Nanobody variants against a head-tail adaptor protein

Target, head-tail adaptor protein: MSDKPLNPGDLNCRVILREVKSGRGPLGEVLPAAPVVMGKAWAKIEPISNRKIRSADQQQIVETCLFTLYPRRDISIDWQIVTTAGVFTVRVVDRVSHADRILITGEADIRHDRTEP

Starting nanobody, numbered sequentially along the chain: EVQLLESGGGEVQPGGSLRLSCAASGFTIGDEIMSWYRQAPGKQREWVSTIYFGGFTDYAESVKGRFTISRDNAKNTLYLQMSSLRAEDTAVYYCAKYRFRGMSGYDILTGLYWGQGTLVTVKP

Folding the sequences together gives this model.
Amino acid sequence: MSDKPLNPGDLNCRVILREVKSGRGPLGEVLPAAPVVMGKAWAKIEPISNRKIRSADQQQIVETCLFTLYPRRDISIDWQIVTTAGVFTVRVVDRVSHADRILITGEADIRHDRTEP
Amino acid sequence: EVQLLESGGGEVQPGGSLRLSCAASGFTIGDEIMSWYRQAPGKQREWVSTIYFGGFTDYAESVKGRFTISRDNAKNTLYLQMSSLRAEDTAVYYCAKYRFRGMSGYDILTGLYWGQGTLVTVKP
Repeated sequence: MSDKPLNPGDLNCRVILREVKSGRGPLGEVLPAAPVVMGKAWAKIEPISNRKIRSADQQQIVETCLFTLYPRRDISIDWQIVTTAGVFTVRVVDRVSHADRILITGEADIRHDRTEP
Repeated sequence: EVQLLESGGGEVQPGGSLRLSCAASGFTIGDEIMSWYRQAPGKQREWVSTIYFGGFTDYAESVKGRFTISRDNAKNTLYLQMSSLRAEDTAVYYCAKYRFRGMSGYDILTGLYWGQGTLVTVKP
């Protein structure tokens, strides 16, 4: 349990929460997964680790972040958190360590040559 | 009051191009998550593309590489540039803004604001 109350000002990043769902076509076939927006929240985002991965001729950076949000019960493993820096897939949801917050471990594929005009 | 007004639809030959526009009022488009959806007759409305705050974009697999979502903050307008159009792209296209209700430190999606739509017909 945390010995310190959550400071609301630390939740200073706006994020979109979305669920990735597979649909079915008219013949019952599994369709490609598509994101469904479920909500938005304020979050604290803290980098945990950063790994470089090479696959074929491409270099990828896998970043793991800790997201701190106010408690909520709908988010689960394999949801996605959309941030200004990229999209993170939820890997761990910790609802038990703190009464006043939820801790989420998210993992993203962030390329090193990001451009934005 | 949130209002969304689509335009730019019409008839086009296969392989052709169109640019759809969605003029927004009642909010500032640049800080919002905005989407395009489409609905062919007798089918469910399906997601086409989304632009997020920070400028990130996502596309349905069926349109990736052919459609480009963008916005012009000075004109408060969302765009969908469509190219290499196919018969299966025939649909009414809708601009959408996500609606949220605030709760204890987070917002929950409660629905979407929709425009009236603009018809795109790709003729054989």

All structures and binding effects described here were computed, and none was measured.

The first design carried F100→S in the nanobody's CDR3, and the result was a large predicted loss. In the starting design, F100 lay against target V37, G39 and K40; with serine, the nanobody could not be placed reliably on the target. Glycine leaves a flat stretch of strand that a ring can cover, and a small polar side chain probably could not fill that space. The starting design remained the current lead.

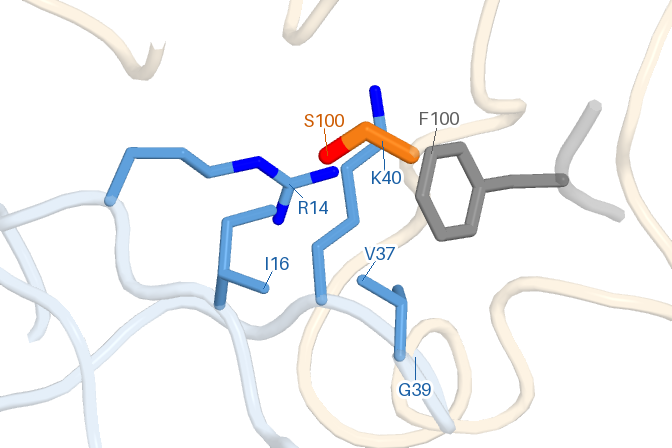
F100→S overlaid on the earlier pose near target R14, I16, V37, G39 and K40, with the old side chain gray, the new one orange and target residues blue. Dashes in these pictures mark polar contacts in a single prediction; the description keeps to bonds found in a majority of the models.

With D107→E in CDR3, predicted binding was stronger. Both acids formed salt bridges with target R14 and K40, rested against K40 and shared a backbone-to-backbone hydrogen bond with it. Glutamate's extra methylene may have let it reach the two positive charges more comfortably, though the unchanged contacts did not explain the gain. This design became the current lead.

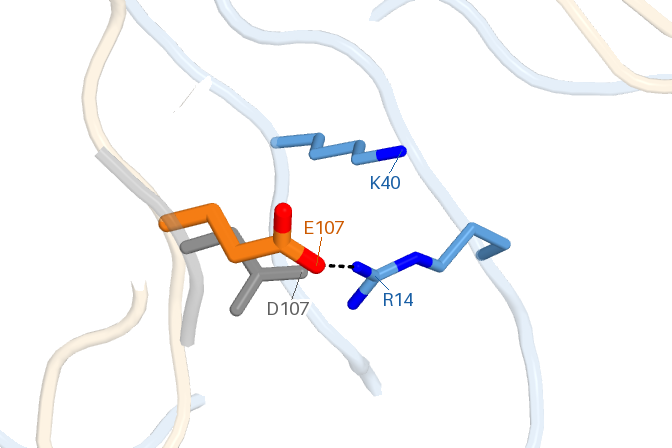
D107→E beside target R14 and K40.

The CDR2 mutation F56→Y was predicted to be tolerated, with no appreciable change. Either ring sat against target V82 and V87, and the added hydroxyl found no hydrogen-bonding partner on the target. The current lead kept F56.

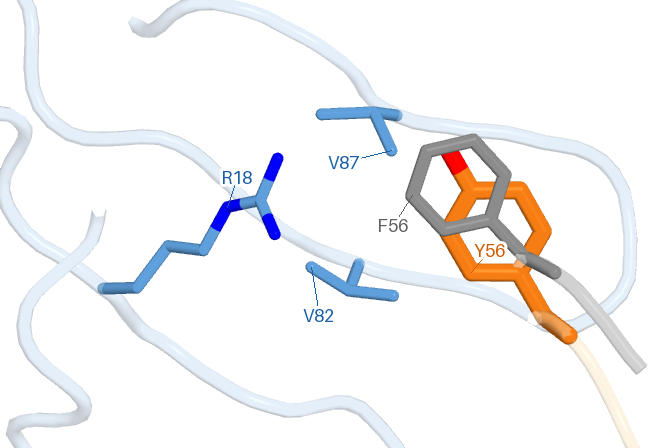
F56→Y with target R18, V82 and V87.

Combining F56→W with F100→H was predicted to be severely damaging. The two phenylalanines had covered separate target patches, V82 and V87 for F56 and V37, G39 and K40 for F100, and the variant had no dependable binding mode. Tryptophan may have been too bulky or histidine too polar, but this design could not separate the two. Neither was retained.

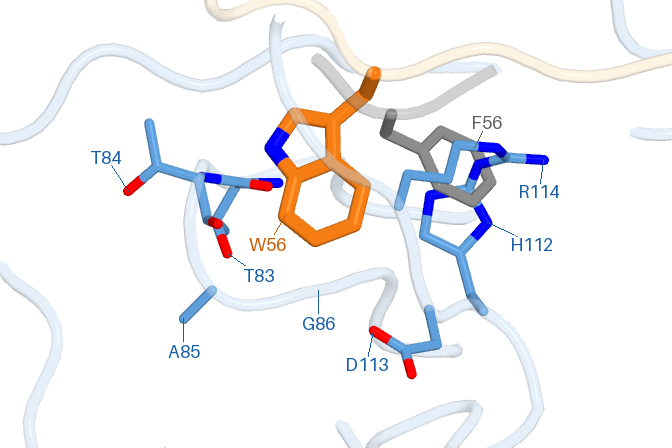
F56→W near target T83 to G86 and H112 to R114.

L109→A in CDR3 gave a predicted gain. Alanine preserved the main-chain hydrogen bond with target M38 and nestled against that residue, while nanobody Y98 acquired a hydrogen bond to the backbone of target V37. The smaller side chain plausibly let CDR3 settle better along the target strand. A109 joined E107 in the current lead.

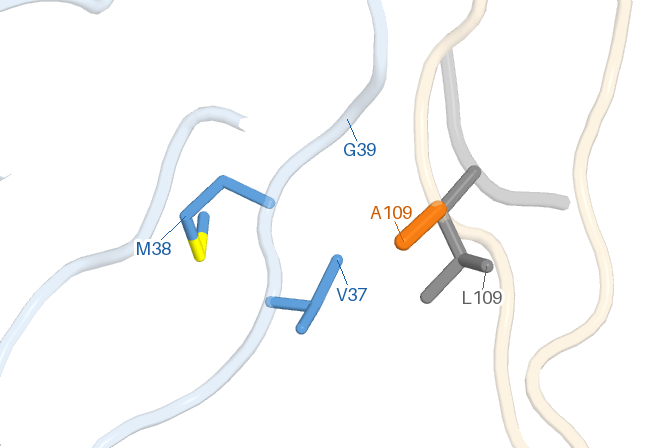
L109→A alongside target V37, M38 and G39.

A design with Y52→F in CDR2 was predicted to bind far more weakly. Y52 had pressed its ring against target I16 and V82 and hydrogen-bonded to target R18. Phenylalanine lacks only the hydroxyl, yet no convincing complex emerged, suggesting that the polar link to R18 helped fix the nanobody's position. Y52 stayed.

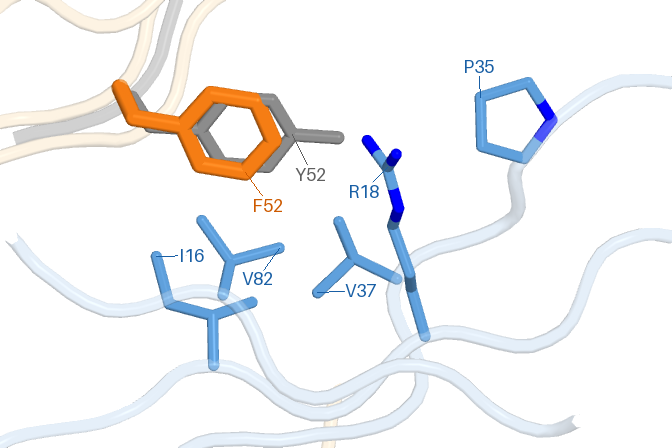
Y52→F overlaid on the earlier pose among target I16, R18, P35, V37 and V82.

Together, T57→H in CDR2 and R99→T in CDR3 were predicted to be advantageous. T57 had made no persistent contact, whereas H57 reached target E116 in a loop. Neither arginine nor threonine at position 99 engaged the target consistently. The new histidine contact offered one explanation, but an indirect effect of T99 on CDR3 was also possible, and neither mutation was tested alone. Both entered the current lead.

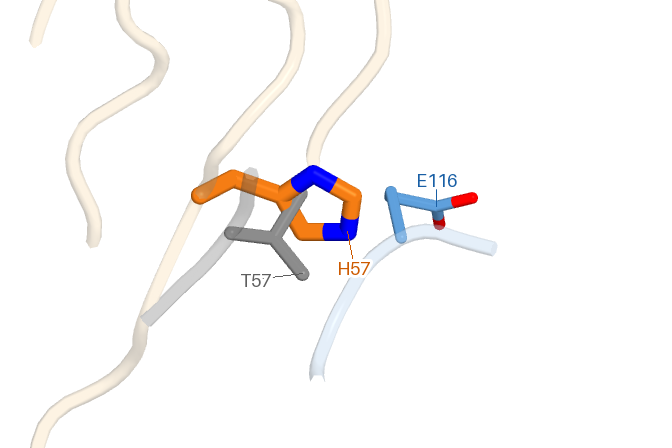
T57→H next to target E116.

F56→V left predicted binding about the same. The phenylalanine had contacted target V82, V87 and, in this lead, T115, while valine only grazed target V82, T83 and T84. Giving up those contacts at so little cost suggested that the ring was not a main anchor. The mutation was not carried forward.

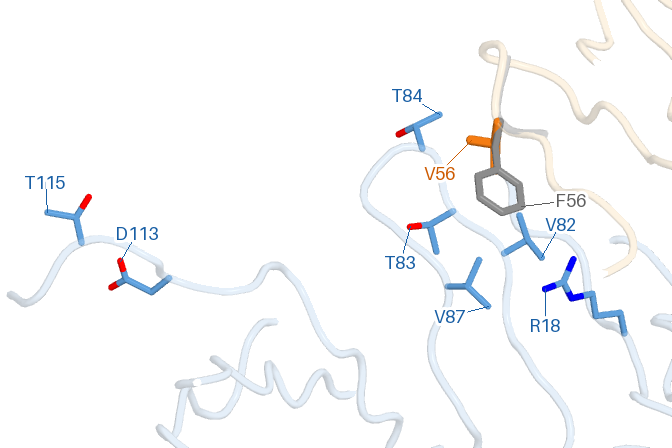
F56→V with target V82, T83, T84, V87 and T115.

The CDR3 mutation I108→F was predicted to be neutral. Isoleucine had only brushed target M38 and G39, and phenylalanine instead lay against target R72 and D74. Its neighbours adjusted: nanobody Y106 traded target A41 and R72 for Y70, nanobody E107 gained a backbone hydrogen bond to target R72, and nanobody A109 lost its contact with target V37. These gains and losses appeared to cancel, and the current lead kept I108.

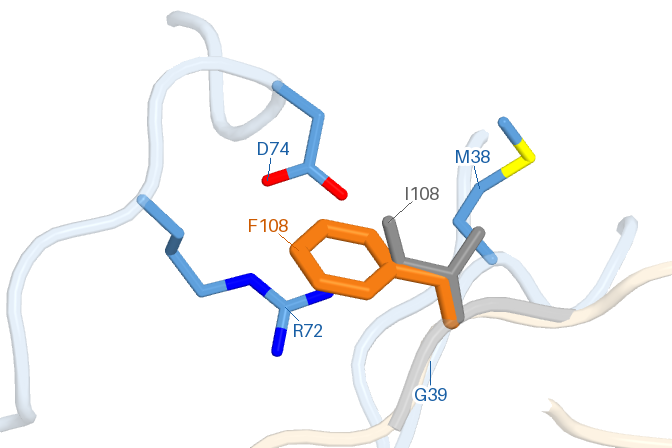
I108→F with target M38, G39, R72 and D74.

On its own, F100→H produced a large predicted loss. The fit of F100 over target V37, G39 and K40 gave way to a complex that could not be modelled with confidence. Histidine is flat and aromatic but smaller and more polar, so this result and the serine one pointed to a need for a broad hydrophobic face. It also showed that H100 could have accounted for the earlier loss alongside W56. F100 was retained.

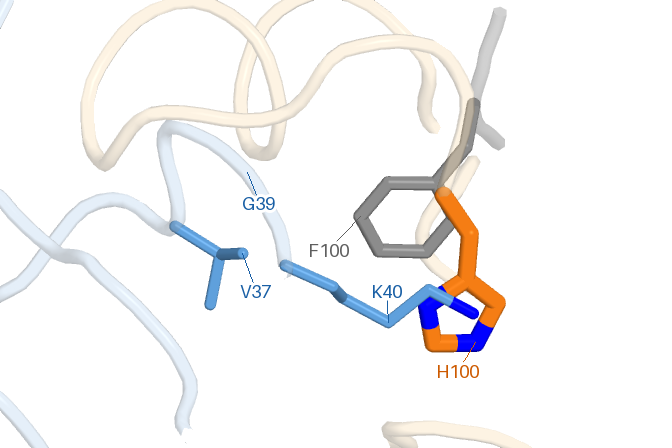
F100→H overlaid on the earlier pose at target V37, G39 and K40.

When Y106→R and E107→M were made together in CDR3, predicted binding was much weaker. Y106 had leaned on target A41 and R72, E107 had paired with target R14 and K40, and the variant found no reliable placement. Methionine cannot form salt bridges, and arginine would bring positive charge to an already basic patch. Either could have been responsible, and both were dropped.

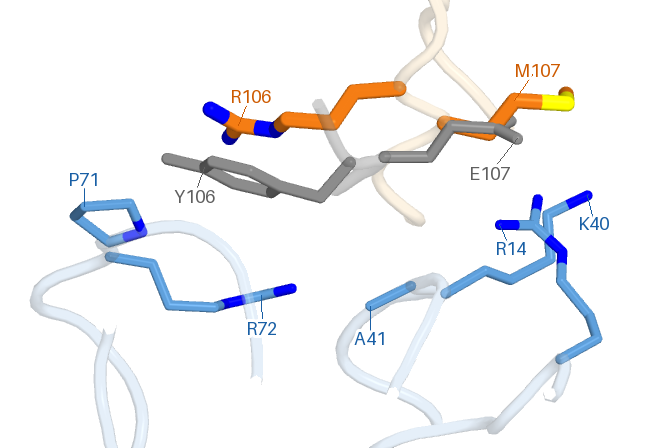
Y106→R and E107→M overlaid on the earlier pose near target R14, K40, A41, P71 and R72.

The reversion A109→L was predicted to be damaging. Alanine had touched both target V37 and M38, whereas leucine kept only the packing and backbone hydrogen bond with M38. Nanobody Y98 also lost its hydrogen bond to the target V37 backbone. This mirrored the forward mutation and supported the idea that bulk here hindered the seating of CDR3. A109 remained in the current lead.

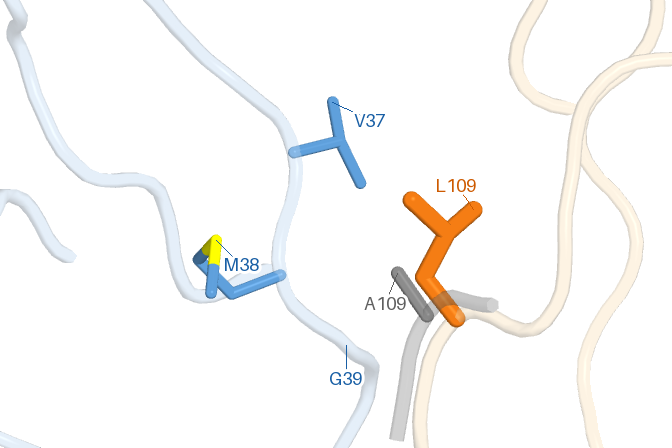
A109→L alongside target V37, M38 and G39.

A design pairing I33→V in CDR1 with F56→R was predicted to bind much more weakly. I33 had spanned target I16, V37 and K40, but the shorter valine reached only I16. Arginine skimmed target V82 through G86 in place of the ring's contacts with V82, V87 and T115. The nanobody also shifted, separating its W47 from target A34 and breaking the hydrogen bond from its Y98 to target V37. Thinner packing at 33, a charge beside target valines at 56, or both may have caused the loss. The current lead was unchanged.

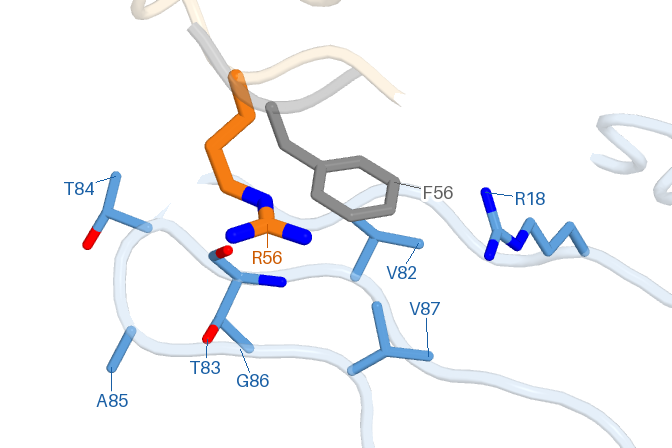
F56→R near target R18 and V82 to V87.

D58→E in CDR2 was predicted to be tolerated, without a gain. Both side chains formed a salt bridge with target R18, whose flexibility probably accommodated either length. D58 was kept.

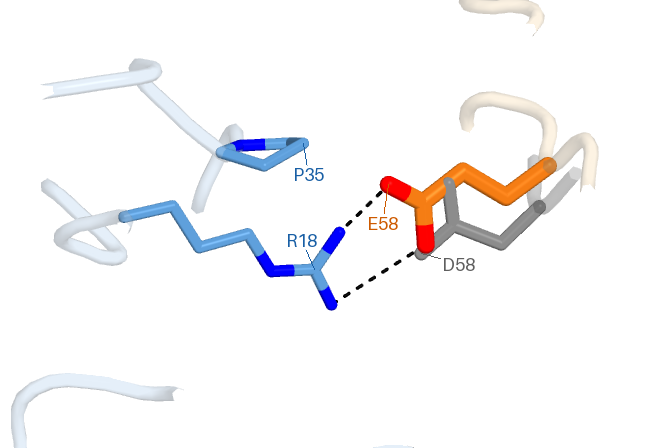
D58→E with target R18 and P35.

For D58→A, the predicted loss was large. Alanine removed the carboxylate that had paired with target R18, and the modelled binding mode became uncertain. Read alongside the glutamate design, this suggested that the charge mattered much more than the exact reach. The current lead again kept D58.

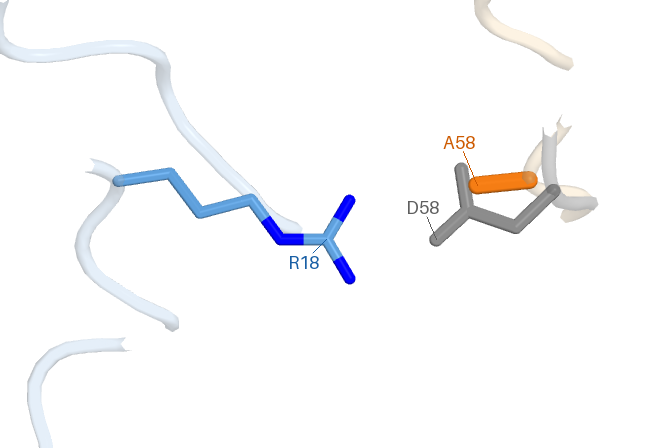
D58→A overlaid on the earlier pose beside target R18.

The CDR2 pair F53→P and F56→R was predicted to be highly damaging. F53 had covered target R14, I16 and K40, and F56 had met target V82, V87 and T115; without them, no trustworthy arrangement was found. Proline removed an aromatic surface and may have distorted the loop. However, R56 had appeared in another design with a large predicted loss, so proline could not be singled out. Neither mutation was adopted.

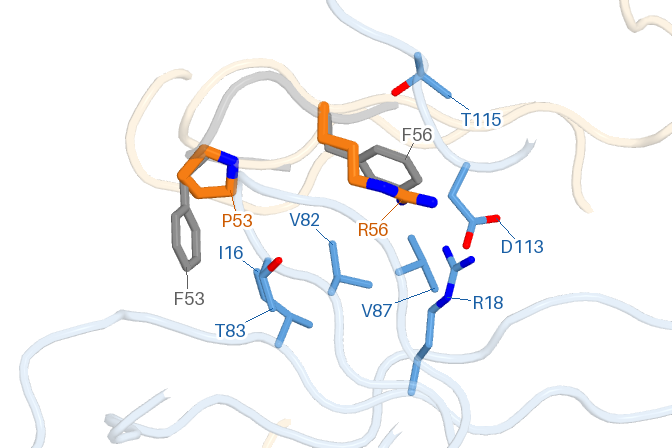
F53→P and F56→R overlaid on the earlier pose near target I16, R18, V82, V87 and T115.

F56→Y, repeated on the current lead, again made little difference to predicted binding. Tyrosine held the contacts with target V82 and V87 but not the one with T115, which therefore seemed to contribute little. F56 stayed.

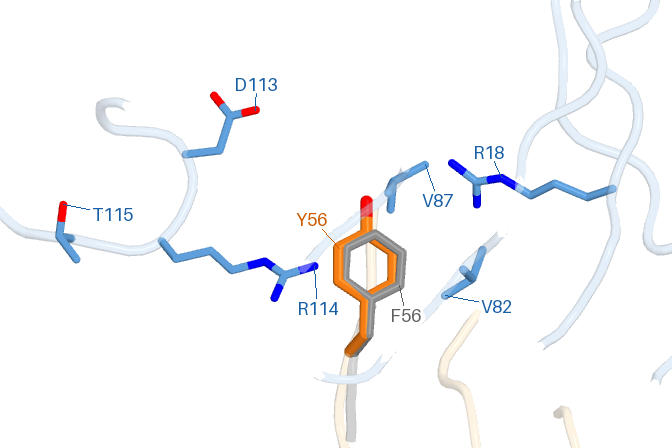
F56→Y with target R18, V82, V87 and D113 to T115.

The best design overall carried T57→H, R99→T, D107→E and L109→A, and was predicted to bind far more tightly than the starting nanobody, with a confidently modelled interface.

Its sequence: EVQLLESGGGEVQPGGSLRLSCAASGFTIGDEIMSWYRQAPGKQREWVSTIYFGGFHDYAESVKGRFTISRDNAKNTLYLQMSSLRAEDTAVYYCAKYTFRGMSGYEIATGLYWGQGTLVTVKP

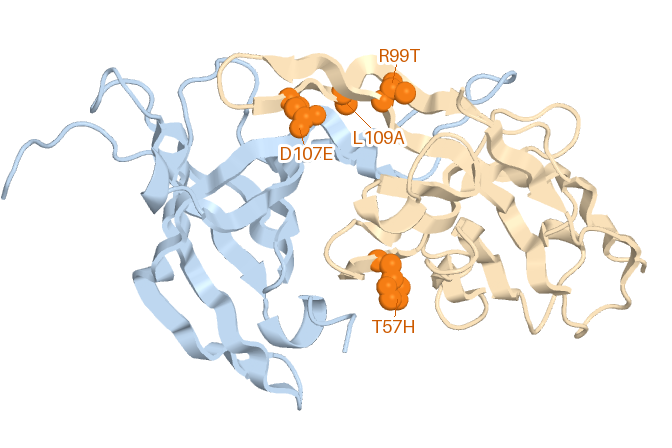
The whole final complex, with the target pale blue, the nanobody pale orange and the side chains that differ from the start as orange spheres.

Against this target, the predictions favored a CDR3 fitted closely along the strand from target V37 to A41. That meant a hydrophobic ring at nanobody position 100, backbone hydrogen bonds from positions 107 and 109, and alanine over leucine at 109, which went with a hydrogen bond from Y98 to the strand. They also favored polar partners for the target's basic residues: glutamate over aspartate at nanobody 107 for target R14 and K40, and both a tyrosine at 52 and an acid of either length at 58 for target R18.

Nanobody I33, W47, F53, H57 and Y106 supplied the surrounding packing, though their individual contributions were not isolated. There was latitude at position 56, which accepted phenylalanine, tyrosine or valine, and at 108, which accepted isoleucine or phenylalanine. The predictions argued against a small or polar residue at 100, loss of the hydroxyl at 52, loss of the charge at 58 and leucine's bulk at 109. Valine at 33, proline at 53, arginine at 56 or 106 and methionine at 107 were also disfavored, on the less certain evidence of paired mutations.